# Side-chain chemistry at a minibinder interface with a NifU N-terminal domain

A surface that places exposed aromatic and aliphatic side chains beside flexible, positively charged ones poses a mixed chemical problem. A binder must cover the nonpolar groups while leaving the polar ones either paired or in water. Here that surface belonged to the NIF system FeS cluster assembly NifU N-terminal domain-containing protein of a Bacteroidota bacterium, and the partner was a 63-residue minibinder.

Target sequence: MNRSTGTSRTWKTSHGGRTVRYSKTYLEHFQAPRNIGEIDAPEGAAEAEHKGGGCFDRIRVTLRVRGGLVEEANFKARACSGTIAAASAGTEWAAGRPLEEVARVTPETLDDLLGGVPEKKRHSVELVAEALRLASADALEG

Starting binder sequence: YARKRATELDELEDELDEAMKEITAAYTSGNGQPEDEETAEAFKKFREIYLKIVEKQDEDEED

Structure prediction before any mutation:
């Protein structure tokens, strides 16, 4: 029987009667994003964008796939902080995983990875999950 | 007052939001590294504000 690993707790809980706006994990991914870049001749690639409420976020995800696994995932974005943080966490999460698992990623998975995102950044986890799913589907077809 | 502490944290987080807006341009045009003094200054400001927020959290835990 394998012991399941528990999730890390962040400081996002209330302190002094107030919930912090951004988790520690969100801010660390924003300030030092992993996997910025673009893979040459990727096995899967996709672009996605969000327009709404005066915002315009755009992201491109590229995947290196070897042996059915995502070996490397990279992103480039013109976007708000939430999309940068979510793409950093999402591409980090995708590395080493089966391509079919990445093709099913949800916004909830990304939200959990970031320790929760503010309501006004919900579109960011939705956009990044979409980009990862589309890039993975592209790789599966090729 | 507890209300005053909440106002200070709100102000720090507003400053953090402004610093993050300045930094996002670097991620669009570069590889996420500060390439000029203005971008480097924005990263420095972000880190200073972040540490102040962490310090406020530590103070609350001591109480």
């Amino acid at each position: 029987m394998n012991r399941s690993t528990g999730t890390s707790r962040t400081w996002k809980t209330s302190h002094g009667g107030r919930t912090v706006r951004y988790s520690k994990t969100y801010l660390e991914h924003f300030q030092a994003p992993r996997n910025i870049g673009e893979i040459d001749a990727p096995e899967g690639a996709a672009e996605a964008e969000h327009k709404g409420g005066g915002c315009f976020d755009r992201i491109r995800v590229t995947l290196r796939v070897r042996g059915g696994l995502v070996e490397e995932a990279n992103f480039k974005a013109r976007a708000c902080s939430g999309t940068i943080a979510a793409a950093s966490a999402g591409t980090e999460w995708a590395a080493g995983r089966p391509l079919e698992e990445v093709a099913r990623v949800t916004p909830e998975t990304l939200d959990d990875l970031l320790g929760g995102v503010p309501e006004k950044k919900r579109h960011s986890v939705e956009l990044v999950a979409e980009a990862l799913r589309l890039a993975s589907a592209d790789a599966l077809e090729g | 007052y507890a209300r005053k502490r909440a106002t200070e944290l709100d102000e720090l987080e507003d400053e953090l939001d402004e610093a993050m807006k300045e930094i996002t341009a670097a991620y669009t045009s570069g590889n996420g590294q500060p390439e000029d003094e203005e971008t480097a200054e924005a990263f420095k400001k972000f880190r200073e504000i972040y540490l102040k927020i962490v310090e406020k959290q530590d103070e609350d835990e001591e109480d």

All structures and changes in binding were computed, and none was checked by experiment.

In the starting model, the binder's first helix presented Asp10, Glu13, Asp14 and Asp17 to the region around target Arg18 and Arg21. Farther along, binder Met20, Ile23, Thr24 and Tyr27 gathered around target Phe30, joined by Phe46 from the second helix. Each mutant was built from the running best, initially this design, and compared with it.

## The aromatic patch and the Arg21 loop

Relative to the starting design, Leu16Phe + Phe46Leu + Tyr50Phe weakened the predicted association with the target. Binder Leu16 had rested against target Tyr22 and Leu27, whereas Phe16 met target Phe30 in a different binding orientation. Binder Phe46 had covered target Leu27, Phe30 and Gln31, but the smaller Leu46 found no lasting partner. Binder Phe50 reached target Tyr22, Tyr26 and Phe30 in addition to Leu27. Redistributing the rings apparently gave a poorer fit, although no single mutation could be blamed.

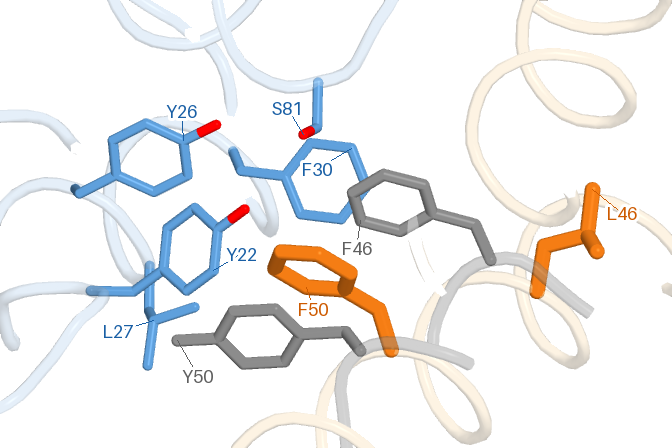
Tyr50Phe + Phe46Leu near target Tyr22, Tyr26, Leu27 and Phe30, with the old binder laid onto the new pose, old side chains in gray, new ones in orange and target residues in blue. The close-ups each come from a single predicted structure, whose polar contacts are dashed; the description keeps to bonds found in a majority of the models.

Introducing Glu13Leu into the binder lowered its predicted affinity. The glutamate had formed salt bridges with target Arg18 and Arg21, along with backbone-mediated hydrogen bonds to Arg21. Leucine merely lay against target Arg21, the binder shifted, and its Leu9 lost touch with target Arg18. A hydrocarbon side chain can neither pair with a charge nor accept a hydrogen bond, which probably explained the loss.

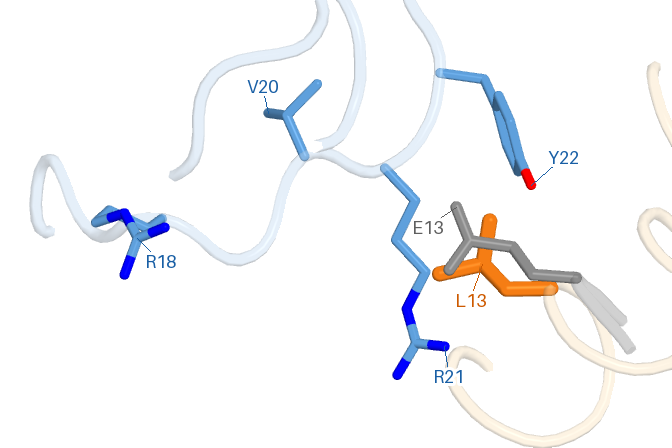
Glu13Leu beside target Arg18, Val20, Arg21 and Tyr22.

With Met20Tyr + Phe46Val in the binder, the complex was expected to be far less stable. Binder Met20 had fitted among target Tyr22, Phe30 and Ser81, and binder Phe46 had shared the Phe30 ring. The mutant could not be placed reliably, so its contacts were unknown. A rigid tyrosine may have crowded a space suited to flexible methionine, or valine may have left the patch uncovered. The starting design was retained.

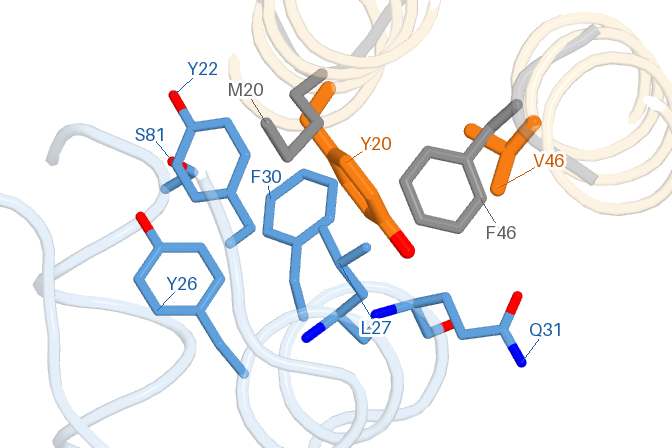
Met20Tyr + Phe46Val laid onto the earlier pose, with target Tyr22, Leu27, Phe30, Gln31 and Ser81.

## The Gln31 rim and the first binder helix

Compared with the running best, Tyr50Lys strengthened the modelled association. On the second helix, lysine preserved the tyrosine's packing against target Leu27 and added a hydrogen bond to target Gln31. A flexible chain with a polar tip may have suited this rim better than a ring. The gain came even though binder Leu9 parted from target Arg18 and binder Glu13 lost its salt bridge to target Arg21. Lys50 was carried forward.

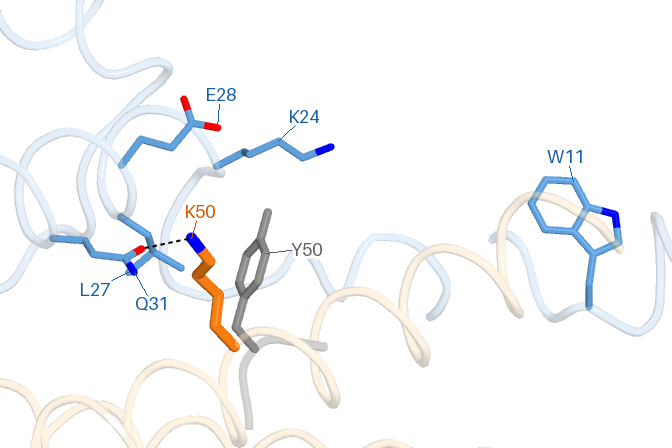
Tyr50Lys among target Trp11, Lys24, Leu27, Glu28 and Gln31.

Introducing Glu13Ile sharply lowered the computed affinity. In the running best, binder Glu13 still lay against target Arg21 and shared backbone-mediated hydrogen bonds with it. With isoleucine, no dependable binding mode emerged. As with leucine, removal of the carboxylate was a likely cause, and branching close to the helix backbone may have added to the cost.

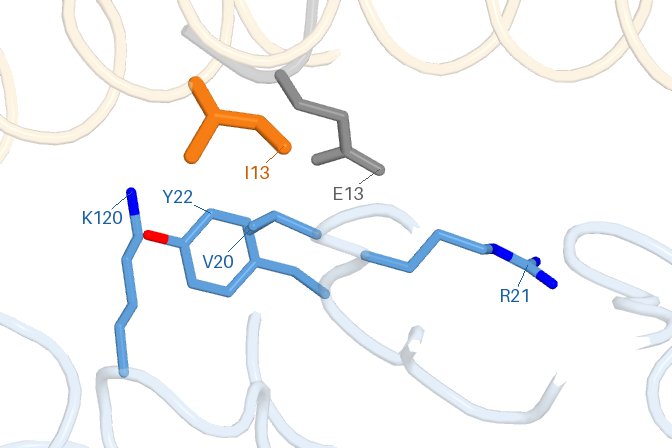
Glu13Ile near target Val20, Arg21, Tyr22 and Lys120.

Once the binder acquired Asp17Asn + Tyr27Trp, the complex was predicted to be much less stable. Binder Asp17 had formed salt bridges with target Arg21 and Lys120 and a hydrogen bond with target Tyr22. Binder Tyr27 had nestled among target Phe30, Pro33, Ile36 and Ile84, hydrogen-bonding to the backbone of Phe30 and Gln31. The mutant's placement was uncertain. The lost charge, the bulkier ring or the missing hydroxyl could each have contributed.

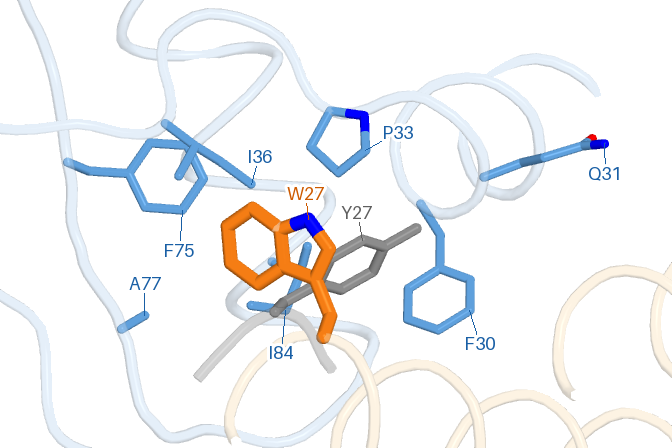
Tyr27Trp laid onto the earlier pose, with target Phe30, Gln31, Pro33, Ile36 and Ile84.

## The second binder helix and the Pro33 pocket

Relative to the running best, Val54Leu left the predicted association about the same. Binder Val54 had touched target Trp11 in the starting model, but in the Lys50 design neither valine nor leucine held a persistent contact. Exchanging nonpolar residues that did not engage the target evidently mattered little, and valine stayed.

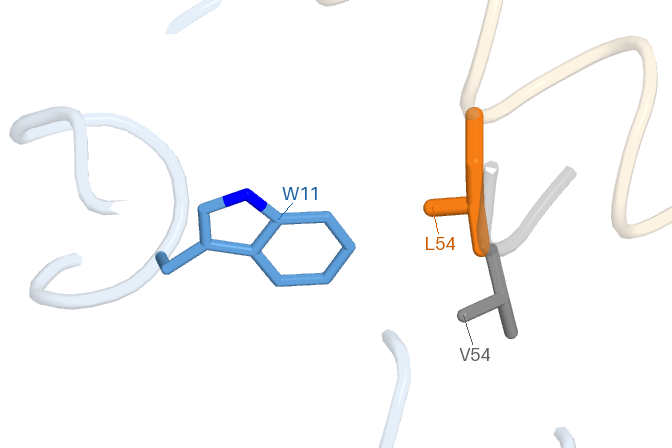
Val54Leu with target Trp11.

Placing Tyr27Phe + Phe46Ser in the binder greatly reduced its expected affinity. Phenylalanine kept the ring at position 27 but lacked the hydroxyl that had bonded to the backbone of target Phe30 and Gln31. Serine removed the large nonpolar face that had covered target Leu27, Phe30 and Gln31. Either loss could have mattered, and the modelled complex was too uncertain to supply new contacts.

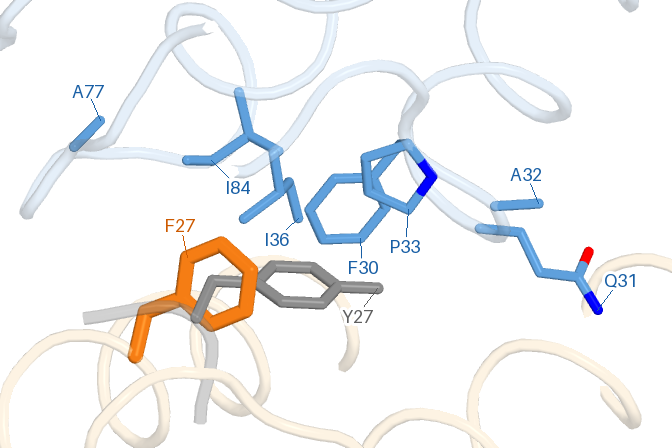
Tyr27Phe among target Phe30, Gln31, Pro33, Ile36 and Ile84.

## The polar flanks at Arg21 and Arg78

With Glu13Asp + Asp14Asn + Asp63Glu, the complex was computed to be far less stable. Binder Asp13 formed a salt bridge with target Arg21 but lacked the glutamate's backbone-mediated hydrogen bonds. Neutral Asn14 gave up the salt bridge from Asp14 to that arginine. Binder Asp17 also lost its bridge to target Arg21, and binder Gln57 left target Val20. Position 63, in the binder's tail, had no stable contact in either form. The result suggested that the reach and arrangement of the acids mattered, without isolating one of them.

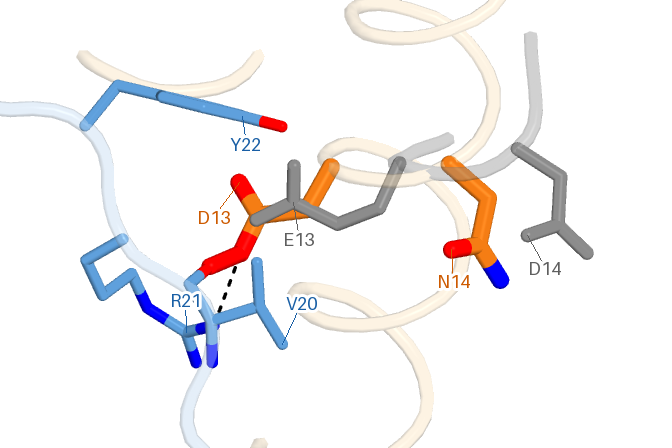
Glu13Asp + Asp14Asn beside target Val20, Arg21 and Tyr22.

Against the running best, Thr28Gln + Lys50Gln did not appreciably alter the modelled association. Binder Gln28 still leaned on target Arg78 but lacked the threonine's hydrogen bond to the backbone of target Ala77. Binder Gln50 stayed on target Leu27 without bonding to Gln31. Binder Glu13 also lost a backbone hydrogen bond to target Arg21, and binder Tyr27 lost contact with target Ile36. Unless the mutations offset each other, the lysine's hydrogen bond was dispensable, and its earlier benefit may have come from replacing the ring with a flexible polar chain. The pair was not adopted.

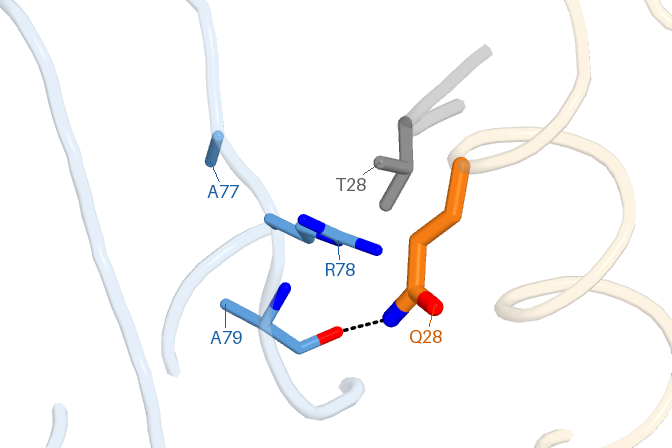
Thr28Gln next to target Ala77, Arg78 and Ala79.

## The target segment from Arg18 to Leu27

Introducing Ser29Gln + Gln57Lys + Asp60Leu raised the binder's predicted affinity. Position 29 had no steady partner before or after, and Lys57 maintained the glutamine's contact with target Val20. Leu60 packed against target Arg18, where aspartate had made no lasting contact, while binder Glu13 lost a backbone hydrogen bond to target Arg21. Arginine offers methylene groups as well as a charge, so added nonpolar packing was a plausible source of the gain, though it was not tested alone. All three mutations were carried forward.

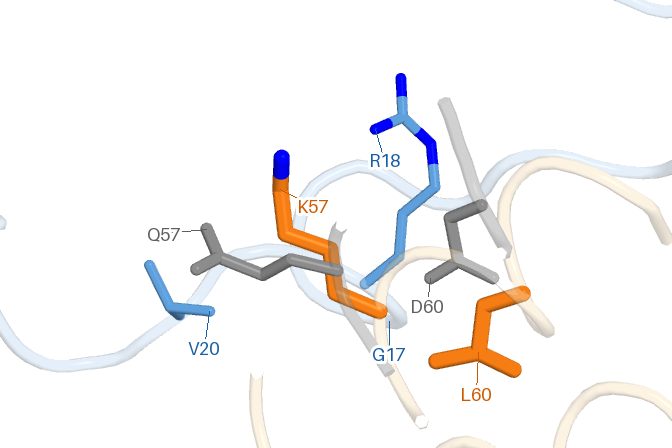
Gln57Lys + Asp60Leu near target Gly17, Arg18 and Val20.

When the binder acquired Ile53Tyr + Val54Leu, the complex was predicted to be more stable. Binder Ile53 had only grazed target Val20, whereas Tyr53 lay against target Tyr22 and Leu27 and hydrogen-bonded to the Tyr22 backbone. Leu54, unlike the valine, reached target Lys24 and Leu27.

The binder also shifted. Its Leu9 now touched target Arg21, and its Asp10 and Glu13 formed salt bridges with that arginine. In exchange, binder Asp14 lost its bridge there, and Glu13 lost its earlier packing and backbone hydrogen bond. Because Val54Leu alone had been neutral in an earlier background, its new contacts probably depended on Tyr53 or the shifted geometry. Both mutations entered the running best.

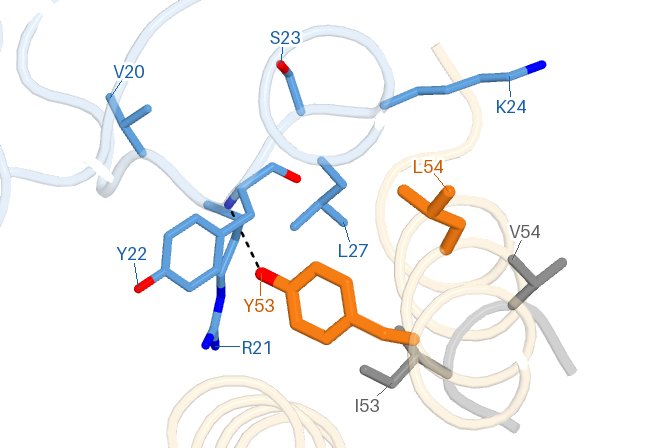
Ile53Tyr + Val54Leu with target Val20, Arg21, Tyr22, Lys24 and Leu27.

## The surroundings of Phe30 and Lys120

Relative to the running best, Glu13Val + Tyr27Thr + Phe46Arg severely weakened the computed association. Binder Glu13 had by now paired with target Arg21 and Lys120, which valine could not do. Threonine was probably too short to replace tyrosine among target Phe30, Pro33, Ile36 and Ile84, and arginine brought a charge to the position covering target Leu27 and Phe30. No trustworthy arrangement was obtained, so these explanations remained inferences.

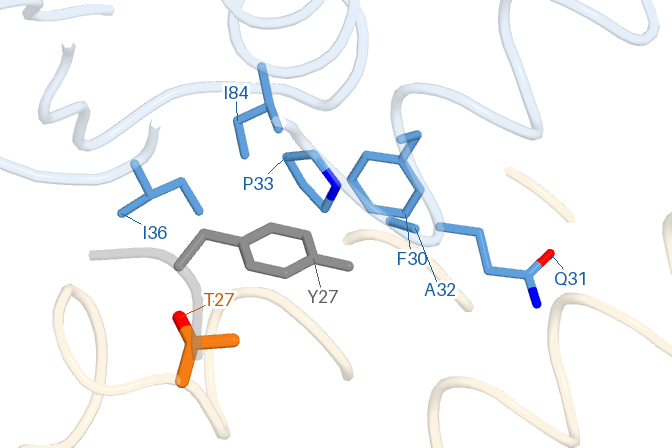
Tyr27Thr laid onto the earlier pose, with target Phe30, Gln31, Pro33, Ile36 and Ile84.

Introducing Glu13Arg alone lowered the predicted affinity by a wide margin. The glutamate had rested on target Tyr22 while bridging target Arg21 and Lys120, and the mutant had no well-defined position on the target. Reversing the charge presumably turned attraction into repulsion, consistent with the poor showing of uncharged replacements.

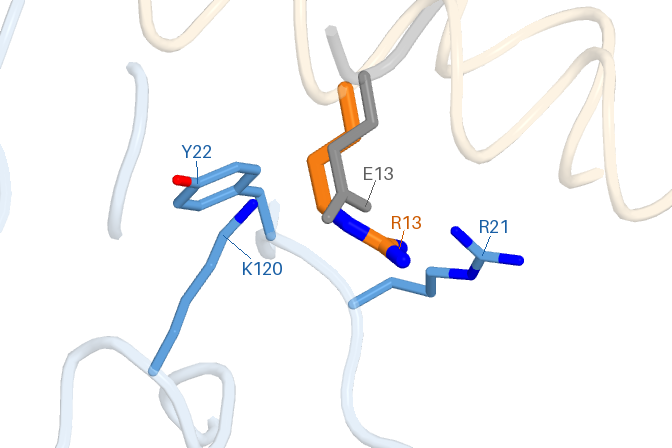
Glu13Arg laid onto the earlier pose, beside target Arg21, Tyr22 and Lys120.

With Leu16Ile + Gly30Ile + Phe46Gln in the binder, a far less stable complex was expected. Binder Leu16 had contacted target Leu27, binder Gly30 had brushed target Ile36 from a loop, and binder Phe46 had covered target Leu27, Phe30 and Gln31. New contacts could not be assigned with confidence. Loss of the ring fitted the earlier mutants at position 46, but altered branching at position 16 or bulk in the loop could equally have contributed.

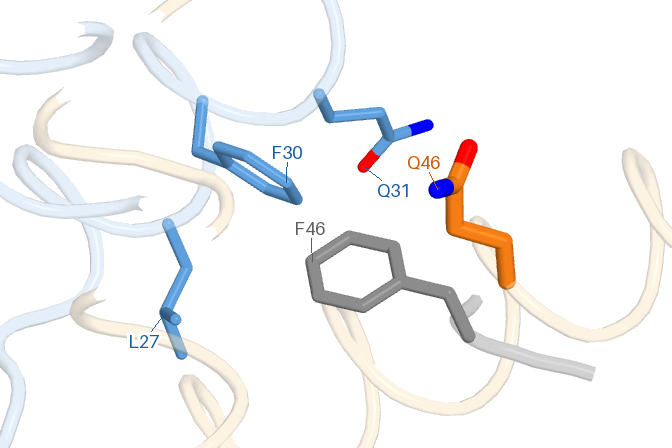
Phe46Gln laid onto the earlier pose, against target Leu27, Phe30 and Gln31.

Compared with the running best, Asp17Glu + Thr28Ala left the predicted association essentially unchanged. Binder Glu17 reproduced the aspartate's hydrogen bond and packing with target Tyr22 and its salt bridge to target Lys120. Ala28 still touched target Arg78 without bonding to the backbone of target Ala77, and binder Leu16 gained contact with target Tyr22. The longer acid and the missing hydroxyl thus appeared to be tolerated, but neither mutation was kept.

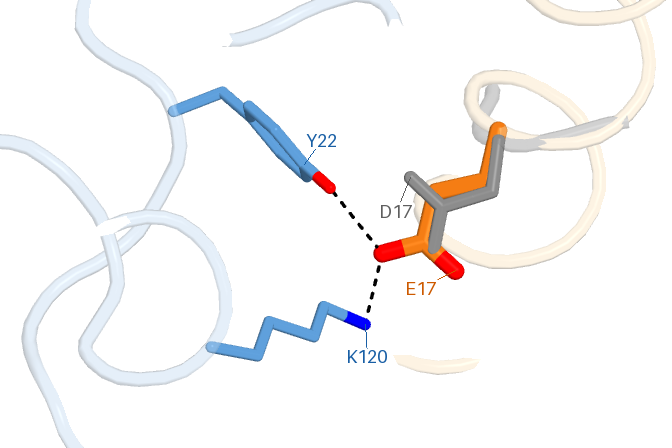
Asp17Glu with target Tyr22 and Lys120.

## The whole interface

The best design overall carried Ser29Gln + Tyr50Lys + Ile53Tyr + Val54Leu + Gln57Lys + Asp60Leu. Its interface was modelled with confidence, and its predicted binding was far better than that of the starting design.

Final binder sequence: YARKRATELDELEDELDEAMKEITAAYTQGNGQPEDEETAEAFKKFREIKLKYLEKKDELEED

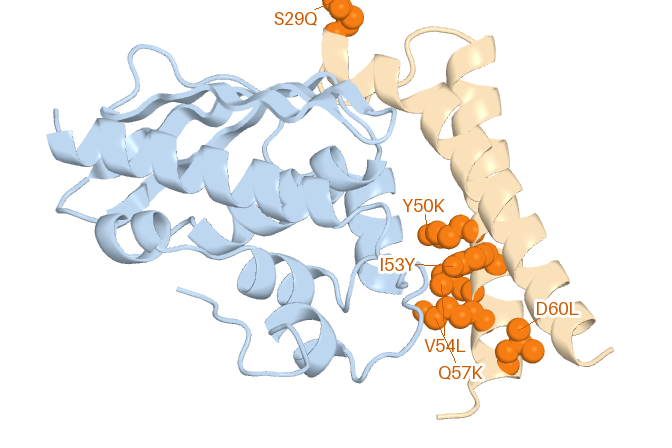
The whole final complex, with the target in pale blue, the binder in pale orange and side chains that differ from the start as orange spheres.

The predictions favored acids on the binder's first helix, facing target Arg21 and Lys120. The evidence was strongest for Glu13, where leucine, isoleucine and arginine were each unfavorable alone. Position 17 appeared to accept either acid, whereas mutants that included an asparagine at position 14 or 17 fared poorly.

Around target Phe30, the favored designs retained binder Leu16, Met20, Tyr27 and Phe46, combining nonpolar cover with a tyrosine hydroxyl directed at the target backbone. Every mutant that altered this group was predicted to bind more weakly, although each carried several mutations. Binder position 28 was more permissive.

On the second helix, the predictions favored a flexible polar residue at position 50, tyrosine at 53 together with leucine at 54 over target Tyr22, Lys24 and Leu27, and a combination that placed leucine at 60 against target Arg18. They supported extending packing along this helix while avoiding loss or reversal of the charge at position 13 and small or polar replacements for the central rings.